Side-chain changes in an antibody Fv against a ModE family regulator

The target was a bacterial ModE family transcriptional regulator: MRCEIRLLLYDPAGRPFMGVGTLWLLQRIDALASVRQAALDMEMSYPKALRMIQQLENQLGQPVVVRTRGGRAHGGAVLTPFGRGFVEGYIQLIHELQDTADARISGFIRPPG

The starting Fv, numbered sequentially along each chain, was: VH: EVQLVESGGGLVQPGGSLRLSCAASGFTLSDYHIHWVRQSPGKGLEWVARIDPSRGYTRYADSVKGRFTISADTSKNTAYLQMNSLRAEDTAIYYCSRASKKGSRLMDYWGQGTLVTVSS VL: DIQMTQSPILLSASVGDRVTITCRASQDKPSEVAWYQQRTNGSPRLLIYSVTRLQSGVPSRFSGSRSGTDFTLTISSLQPEDEADYYCQQYFIYPLTFGAGTKVEIK

Predicted complex (target, then binder):
């Protein structure tokens, strides 16, 4: 048996604005220095990638991604210091929740016989 | 039980063509991504191609782009690799493997492989 | 592209030994890394995924870890059935790439 934690963050209207898809997008932006290349790697349209970033930034009230000049494909992108801190905190929270689940879940699942 | 069985390998001259098959059982092909990975003494393990059968999206290593075509026939639960304009460096054991569709590129099951030899 | 540089190429050890195999990633960005075992005449078998997580059915003597760009597979007490080739793989960005392999022999 295997347990996997997934974390969704919702706005006050009940709409999700952060989850594993947005995390993976931000991680690829960080690695590839380009929103377009990150979207391509994830087989996601560029407009969808921009909407996901904008939804996150709207809810956090801070820029998460900023464009840079001279990157690949006529400019690039990097995570802001706030955005990097947010991504790291989100990852750490999932890791802690996953460790707790791994330690506790067998205690309330009863195998047959 | 999950199984992947490759077939269609053999000896072919440079410039020739082969079509490999990857017959899946124990799972529905369209619920997963299918990869081809090849193994040779000179280059070790090398990722070749991937298909998402449910969306039709494909991706290729640069070394095979334009020469190889990955496809799937969900009614036969089988993926394929059409290899054209074969070169000596394409000589390898070709494996198919599966990966979860949920953004994971992790290959959890591999077939036994089929040998392709490209030689005069 | 992310290159994975694997070492050592060959490792000879006795049953019961602690064995360590290392892969260095060419970039220091976050990576998803897996480890595979391949016995003679066999196909690759997944051992470790997500750097540290053990695949179902794999013995607990196998573990994975990371320090910076260095990813490590450890076999805490080598068993005769562990004689095999071992490969690391990054699956974070395309193209997916593998280490060159480490042959583990029992002396």
């Amino acid at each position: 048996m295997r347990c996997e934690i997934r974390l969704l963050l919702y706005d006050p209207a009940g709409r999700p604005f952060m989850g594993v898809g947005t995390l993976w997008l931000l991680q690829r932006i960080d690695a590839l220095a380009s929103v377009r290349q990150a979207a391509l790697d994830m087989e996601m349209s560029y407009p969808k990638a921009l909407r996901m970033i904008q939804q996150l930034e709207n809810q956090l009230g801070q820029p998460v991604v900023v464009r840079t000049r001279g990157g690949r494909a006529h400019g690039g992108a990097v995570l802001t210091p706030f955005g990097r801190g947010f991504v790291e905190g989100y990852i750490q929270l999932i890791h802690e929740l996953q460790d707790t689940a791994d330690a506790r879940i067998s205690g309330f699942i009863r195998p047959p016989g | 039980e999950v199984q992947l069985v490759e077939s269609g390998g053999g000896l072919v001259q440079p410039g020739g063509s082969l079509r490999l098959s990857c017959a899946a059982s124990g799972f529905t092909l369209s619920d997963y991504h299918i990869h081809w990975v090849r193994q040779s003494p000179g280059k070790g393990l090398e990722w070749v191609a991937r298909i998402d059968p449910s969306r039709g999206y494909t991706r290729y290593a640069d070394s095979v782009k334009g020469r190889f075509t990955i496809s799937a026939d969900t009614s036969k639960n089988t993926a394929y690799l059409q290899m054209n304009s074969l070169r000596a460096e394409d000589t390898a054991i070709y494996y198919c493997s599966r990966a979860s569709k949920k953004g994971s590129r992790l290959m959890d099951y591999w077939g036994q492989g089929t040998l392709v030899t490209v030689s005069s | 592209d992310i290159q994975m540089t694997q070492s050592p190429i060959l490792l000879s050890a006795s049953v019961g030994d602690r064995v360590t195999i290392t892969c260095r990633a060419s970039q220091d960005k976050p990576s998803e890394v897996a480890w595979y075992q391949q016995r003679t005449n066999g196909s690759p078998r997944l051992l470790i995924y997500s750097v540290t997580r053990l695949q179902s059915g794999v013995p607990s003597r196998f573990s994975g870890s990371r320090s910076g760009t260095d990813f490590t597979l450890t076999i805490s007490s080598l068993q005769p059935e562990d004689e095999a080739d071992y490969y690391c793989q990054q699956y974070f960005i395309y193209p997916l790439t593998f280490g060159a392999g480490t042959k583990v022999e029992i002396k």

All structures and outcomes described here were predicted by computation, and none was measured in an experiment.

The first variant combined VH G103M with VL F92Y. The glycine had grazed target W24, while the phenylalanine lay against target Q27, R28 and A31 and made a backbone hydrogen bond to R28. The pair was predicted to be strongly deleterious. M103 found no lasting partner, while Y92 kept the old contacts and added a hydrogen bond to the Q27 backbone, so the contacts did not explain the loss.

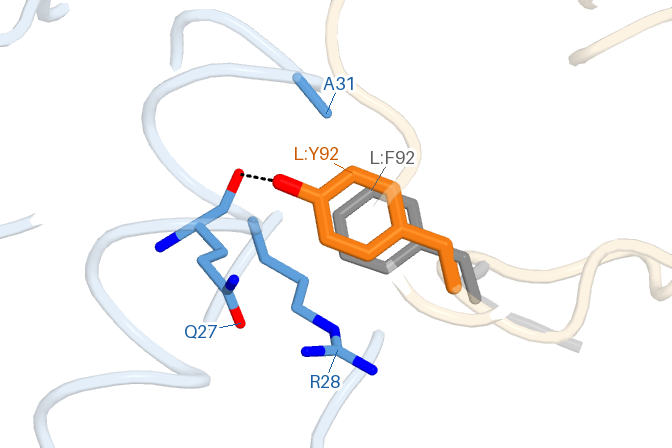
VL F92Y beside target Q27, R28 and A31, with the old side chain gray, the new one orange and target residues blue. Each close-up shows one of several predicted models, with close polar atoms joined by dashes; the description keeps to bonds found in a majority of the models.

VH R59D replaced an arginine that formed a salt bridge with target E43, rested against D41 and hydrogen-bonded to the backbones of L40 and D41. The modelled interaction became much weaker. The aspartate held none of these contacts, probably because it was short, could not donate hydrogen bonds and brought negative charge to an acidic patch.

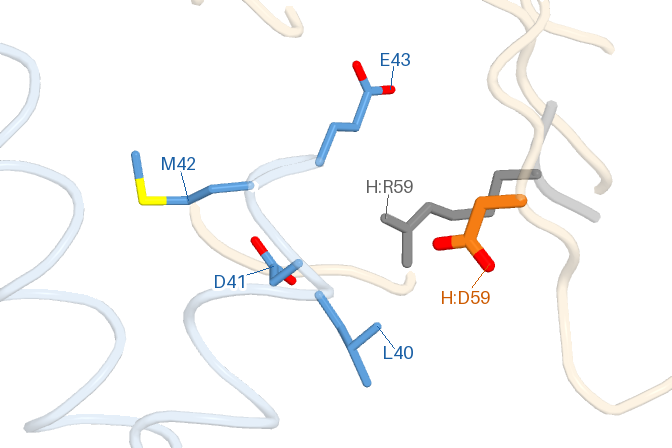
VH R59D with target L40, D41, M42 and E43.

VH D108Y changed a residue that had no stable contact with the target. It was predicted to be neutral and was not kept. The tyrosine also lacked a partner. Elsewhere, VH K101 gained a salt bridge to target E4, and VL R53 lost its packing against target Q98.

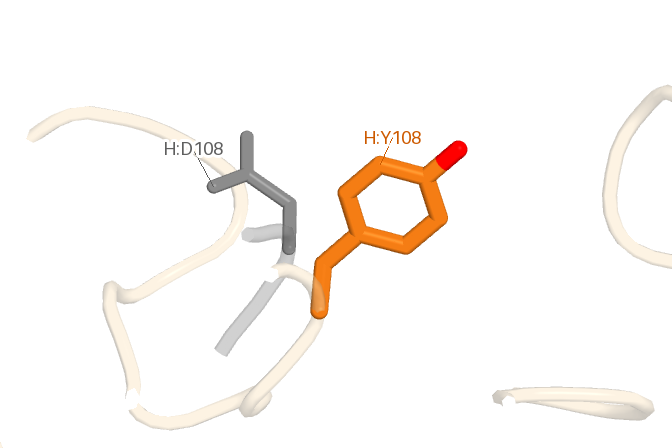
VH D108Y, with no target residue near enough to draw.

VH R50K and VH Y57F altered two neighbors of target E43, which paired with the arginine and lay against the tyrosine. The calculation found the changes harmless but no improvement. K50 preserved the salt bridge while F57 only brushed E43, suggesting that lysine could supply the charge and that close packing from position 57 was dispensable.

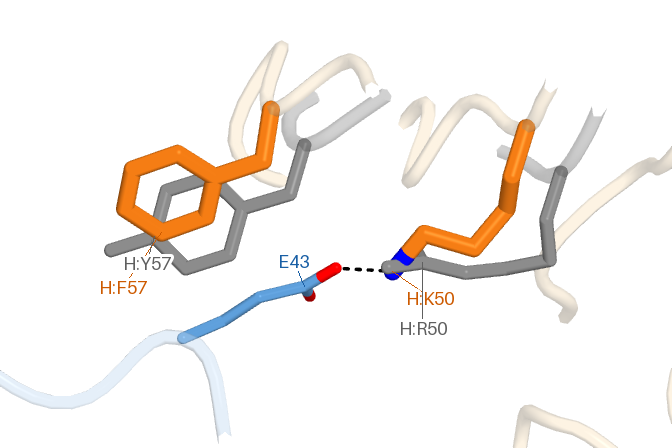
VH R50K and VH Y57F around target E43.

VH G103I put a branched side chain on the glycine that skimmed target W24. The modelled interaction stayed about the same. The isoleucine made only glancing contact with target E4, so the position apparently had room for bulk but gained little from it.

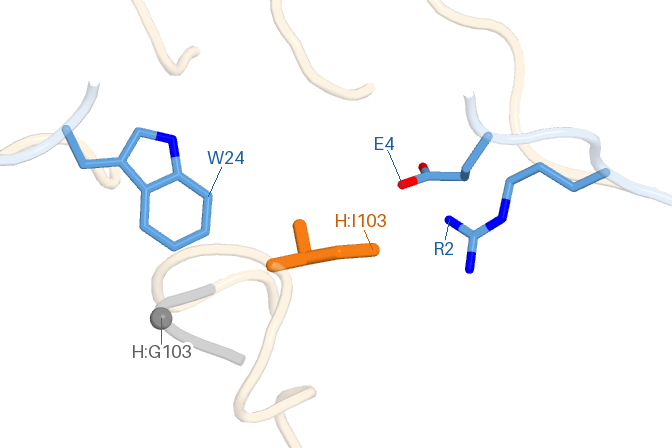
VH G103I near target R2, E4 and W24, with the old binder laid onto the new pose.

Next, VH R50H was paired with VL R53Y. VH R50 had bridged to target E43, and VL R53 had bridged to target D102 while leaning on Q98. This variant was disfavored by the calculation. H50 hydrogen-bonded to E43, and Y53 settled against target R2. These contacts were probably poor replacements for the charge pairs, though the cost could not be assigned to either substitution.

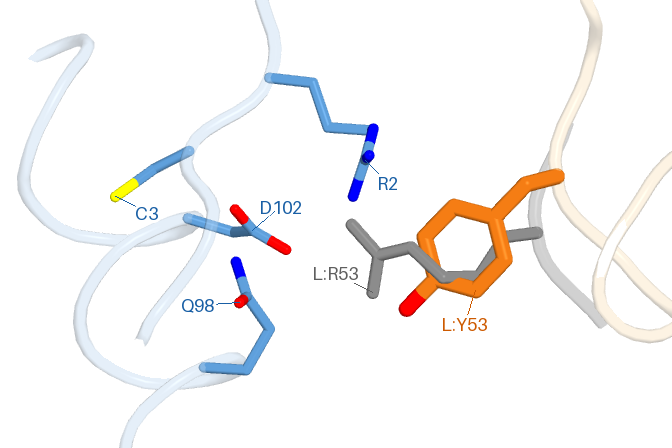
VL R53Y with target R2, C3, Q98 and D102.

VL Y49K and VL R53A changed a framework tyrosine that hydrogen-bonded to target R2 and the arginine that met target Q98 and D102. Together they were predicted to be harmful. Neither new residue engaged the target, plausibly because lysine was a poor match for the positive R2 and alanine was too short to reach.

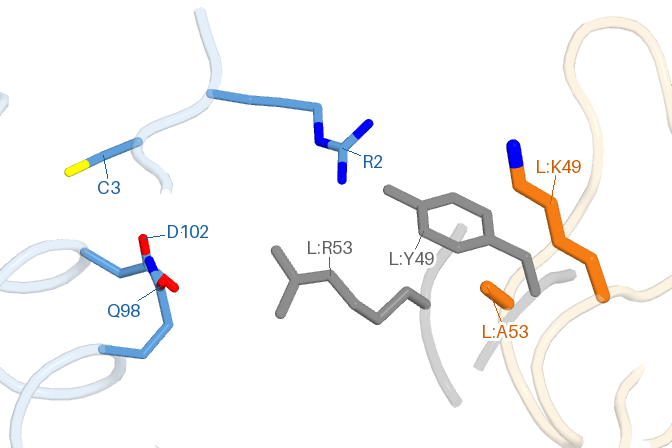
VL Y49K and VL R53A with target R2, C3, Q98 and D102.

VH R59Y with VL R53Y exchanged two arginines for tyrosines, the first facing target L40, D41 and E43, the second Q98 and D102. The calculation strongly disfavored the result. Y59 merely grazed L40 and D41, and Y53 had no persistent contact. Aromatic rings seemed unable to stand in for positive charges here.

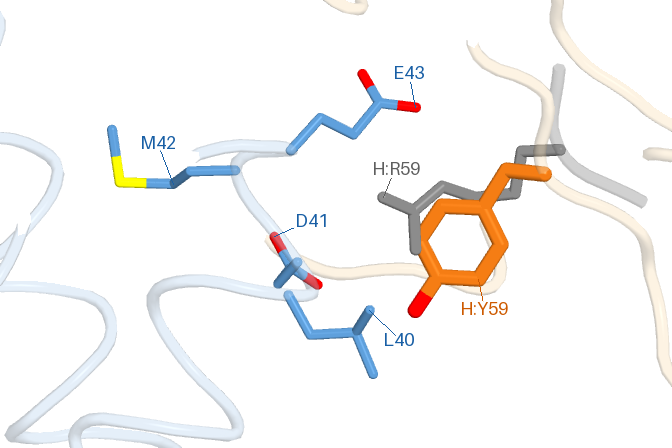
VH R59Y with target L40, D41, M42 and E43.

VH R50Y came together with VH R105H. R50 had paired with target E43, while R105 had held both the side chain and backbone of target D41, despite lying near the positive target R28. The predicted effect was very harmful. Y50 packed against E43 and hydrogen-bonded to it, but H105 scarcely reached R28 or D41. VH R59 also lost its salt bridge and backbone hydrogen bonds, suggesting that these arginines worked as a network.

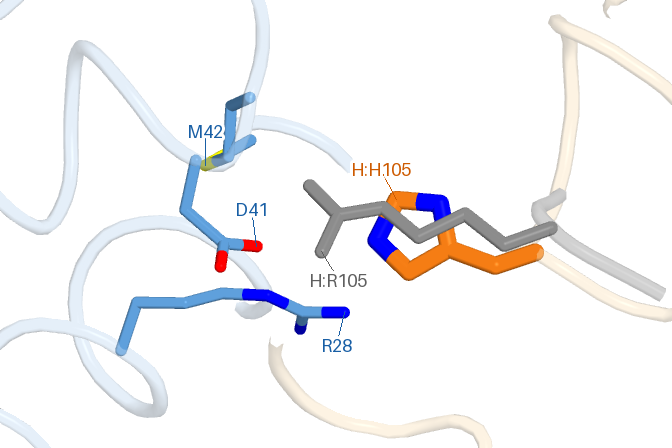
VH R105H with target R28, D41 and M42.

VL Y94F removed the hydroxyl from a residue that made a backbone hydrogen bond to target D41. It was predicted to be neutral. F94 kept that bond, as would be expected if the hydroxyl played no part in it.

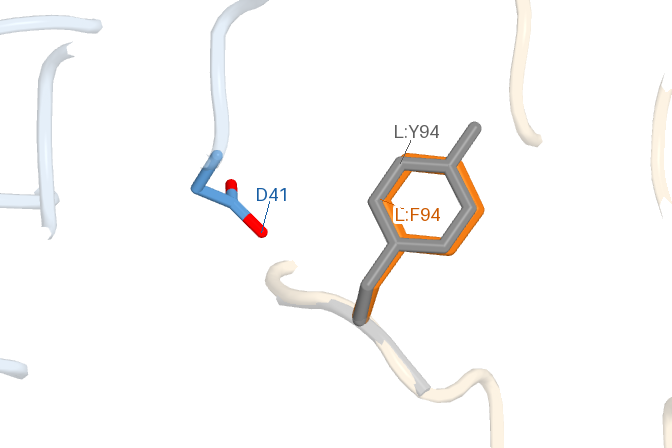
VL Y94F beside target D41.

VH R50A and VH Y57K replaced the arginine bridging to target E43 and the tyrosine lying against it. The modelled interaction weakened sharply, and the starting sequence remained the working design. A50 lost contact and K57 hardly reached E43, so a nearby positive charge apparently could not replace the one at position 50.

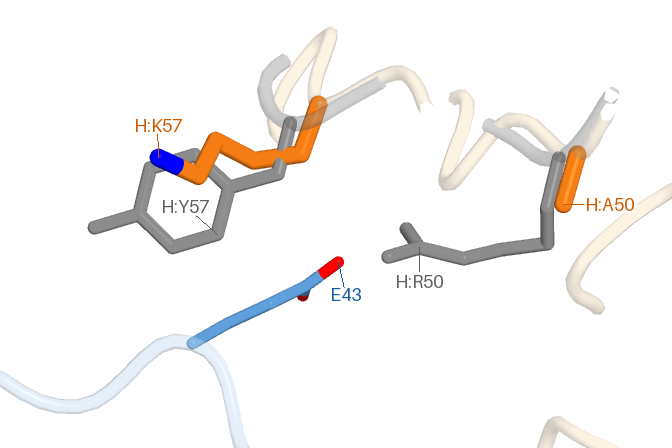
VH R50A and VH Y57K around target E43.

VH D108Y then reappeared alongside VL P30E. Neither original residue had a stable target contact. This pair was predicted to be beneficial, and both substitutions entered the working design. VL E30 packed against target Q27, Y108 still had no steady partner, and VH K101 again bridged to target E4. Because D108Y alone had produced that bridge without a benefit, the gain probably depended on P30E, by itself or in concert with the tyrosine.

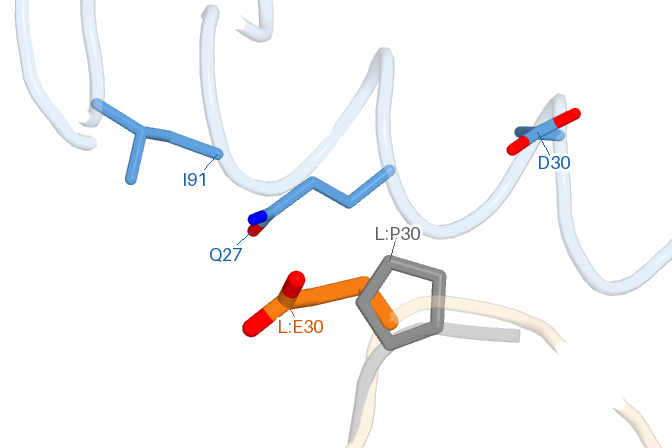
VL P30E with target Q27, D30 and I91.

On that background, VH R59Q was combined with VL Q55K. The arginine had engaged target L40, D41 and E43, whereas the glutamine only brushed target R2. The modelled interaction got weaker. Q59 retained just marginal contact with its patch, and K55 had no lasting partner. Loss of the arginine's charge and reach was the likelier cause, although the two changes were not separated.

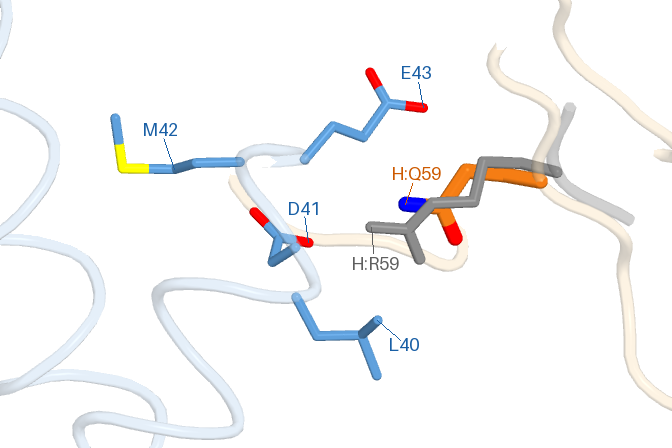
VH R59Q with target L40, D41, M42 and E43.

VH R50Y was next made alone, replacing the arginine that paired with target E43. It was predicted to be strongly deleterious. The tyrosine again lay against E43 and hydrogen-bonded to it, while VH R59 lost its own E43 salt bridge and its packing against target D41. The ring probably both removed one charge pair and disturbed its neighbor.

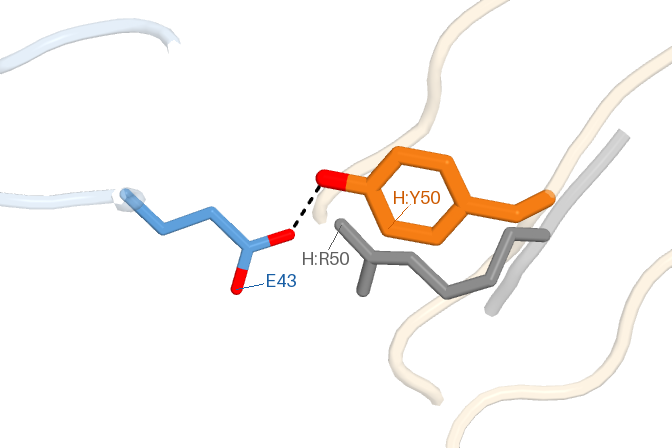
VH R50Y beside target E43.

VL I93F enlarged a side chain that rested against target L32 and D41. The calculation favored it, and it joined the working design. F93 packed against target A31 and L32, a nonpolar surface that plausibly suited the ring. Contacts also shifted elsewhere: VH S100 gained a backbone hydrogen bond to target R2, though the like-charged VH R98 also came near R2. VH R59 packed against target E43 instead of D41 and lost its bond to L40, and VH K101 lost its salt bridge. The benefit may therefore have been more than local.

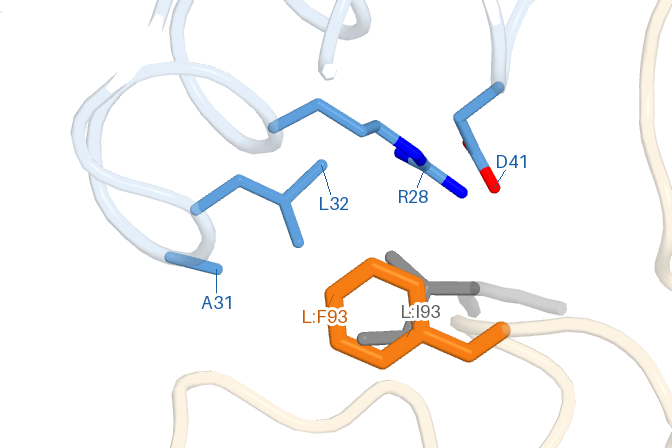
VL I93F with target R28, A31, L32 and D41.

VH R59H and VL F92S changed the arginine holding target E43 and the D41 backbone, and the ring covering target Q27, R28 and A31. The variant was predicted to be highly deleterious. It could not be placed reliably on the target, so no new contacts could be read. Giving up both a charge pair and a broad packing surface may have been too much.

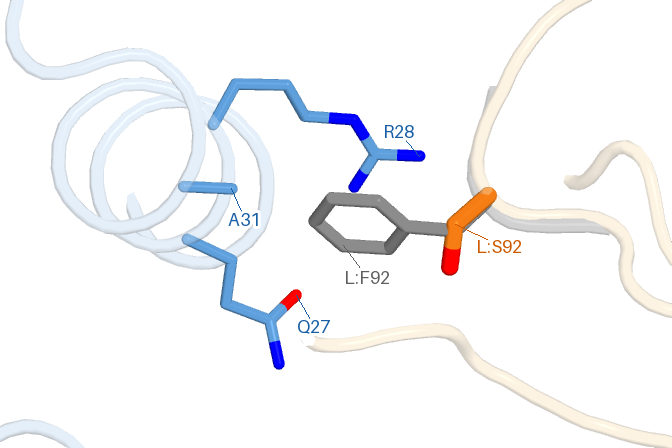
VL F92S with target Q27, R28 and A31, the variant laid onto the earlier design's pose.

VH G103N and VL F92N put asparagines in place of the glycine near target W24 and the same ring over Q27, R28 and A31. The calculation heavily disfavored them. The binding geometry was again uncertain. A small polar residue may have been unable to replace the ring, though a contribution from G103N could not be excluded.

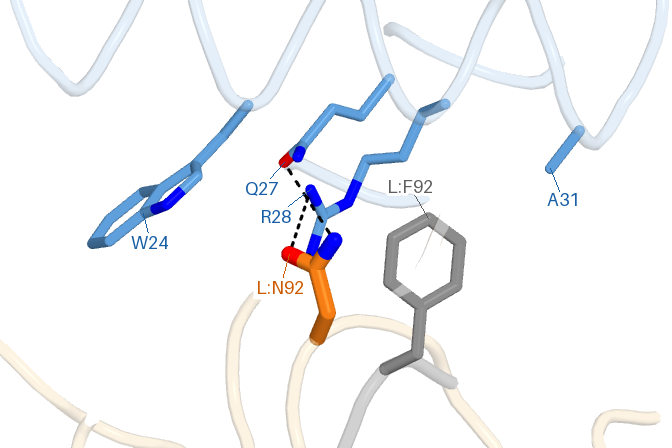
VL F92N with target W24, Q27, R28 and A31.

The best design overall carried VH D108Y, VL P30E and VL I93F, and had a confidently modelled interface. Its predicted interaction was much stronger than that of the start, and its sequence was: VH: EVQLVESGGGLVQPGGSLRLSCAASGFTLSDYHIHWVRQSPGKGLEWVARIDPSRGYTRYADSVKGRFTISADTSKNTAYLQMNSLRAEDTAIYYCSRASKKGSRLMYYWGQGTLVTVSS VL: DIQMTQSPILLSASVGDRVTITCRASQDKESEVAWYQQRTNGSPRLLIYSVTRLQSGVPSRFSGSRSGTDFTLTISSLQPEDEADYYCQQYFFYPLTFGAGTKVEIK

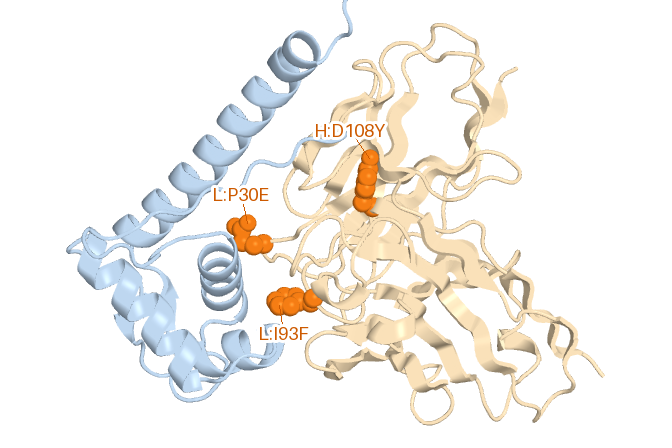
The whole final complex, with the target pale blue, the binder pale orange and side chains that differ from the start as orange spheres.

Taken together, the predictions favored long, positive side chains facing target D41 and E43: arginine or lysine at VH 50, arginine at VH 59 and, on less direct evidence, arginine at VH 105. They favored phenylalanine at VL 93 over target A31 and L32, and apparently at VL 92 over Q27, R28 and A31, although that position was never changed alone. Glutamate at VL 30 was favored in the company of VH Y108. Paired substitutions also argued for keeping VL R53, whose salt bridge had moved from target D102 to D99 in the best design. The changes to avoid, by these predictions, were acidic or uncharged replacements for the arginines at the acidic patch, even ones that still made a hydrogen bond, and probably polar replacements for VL F92.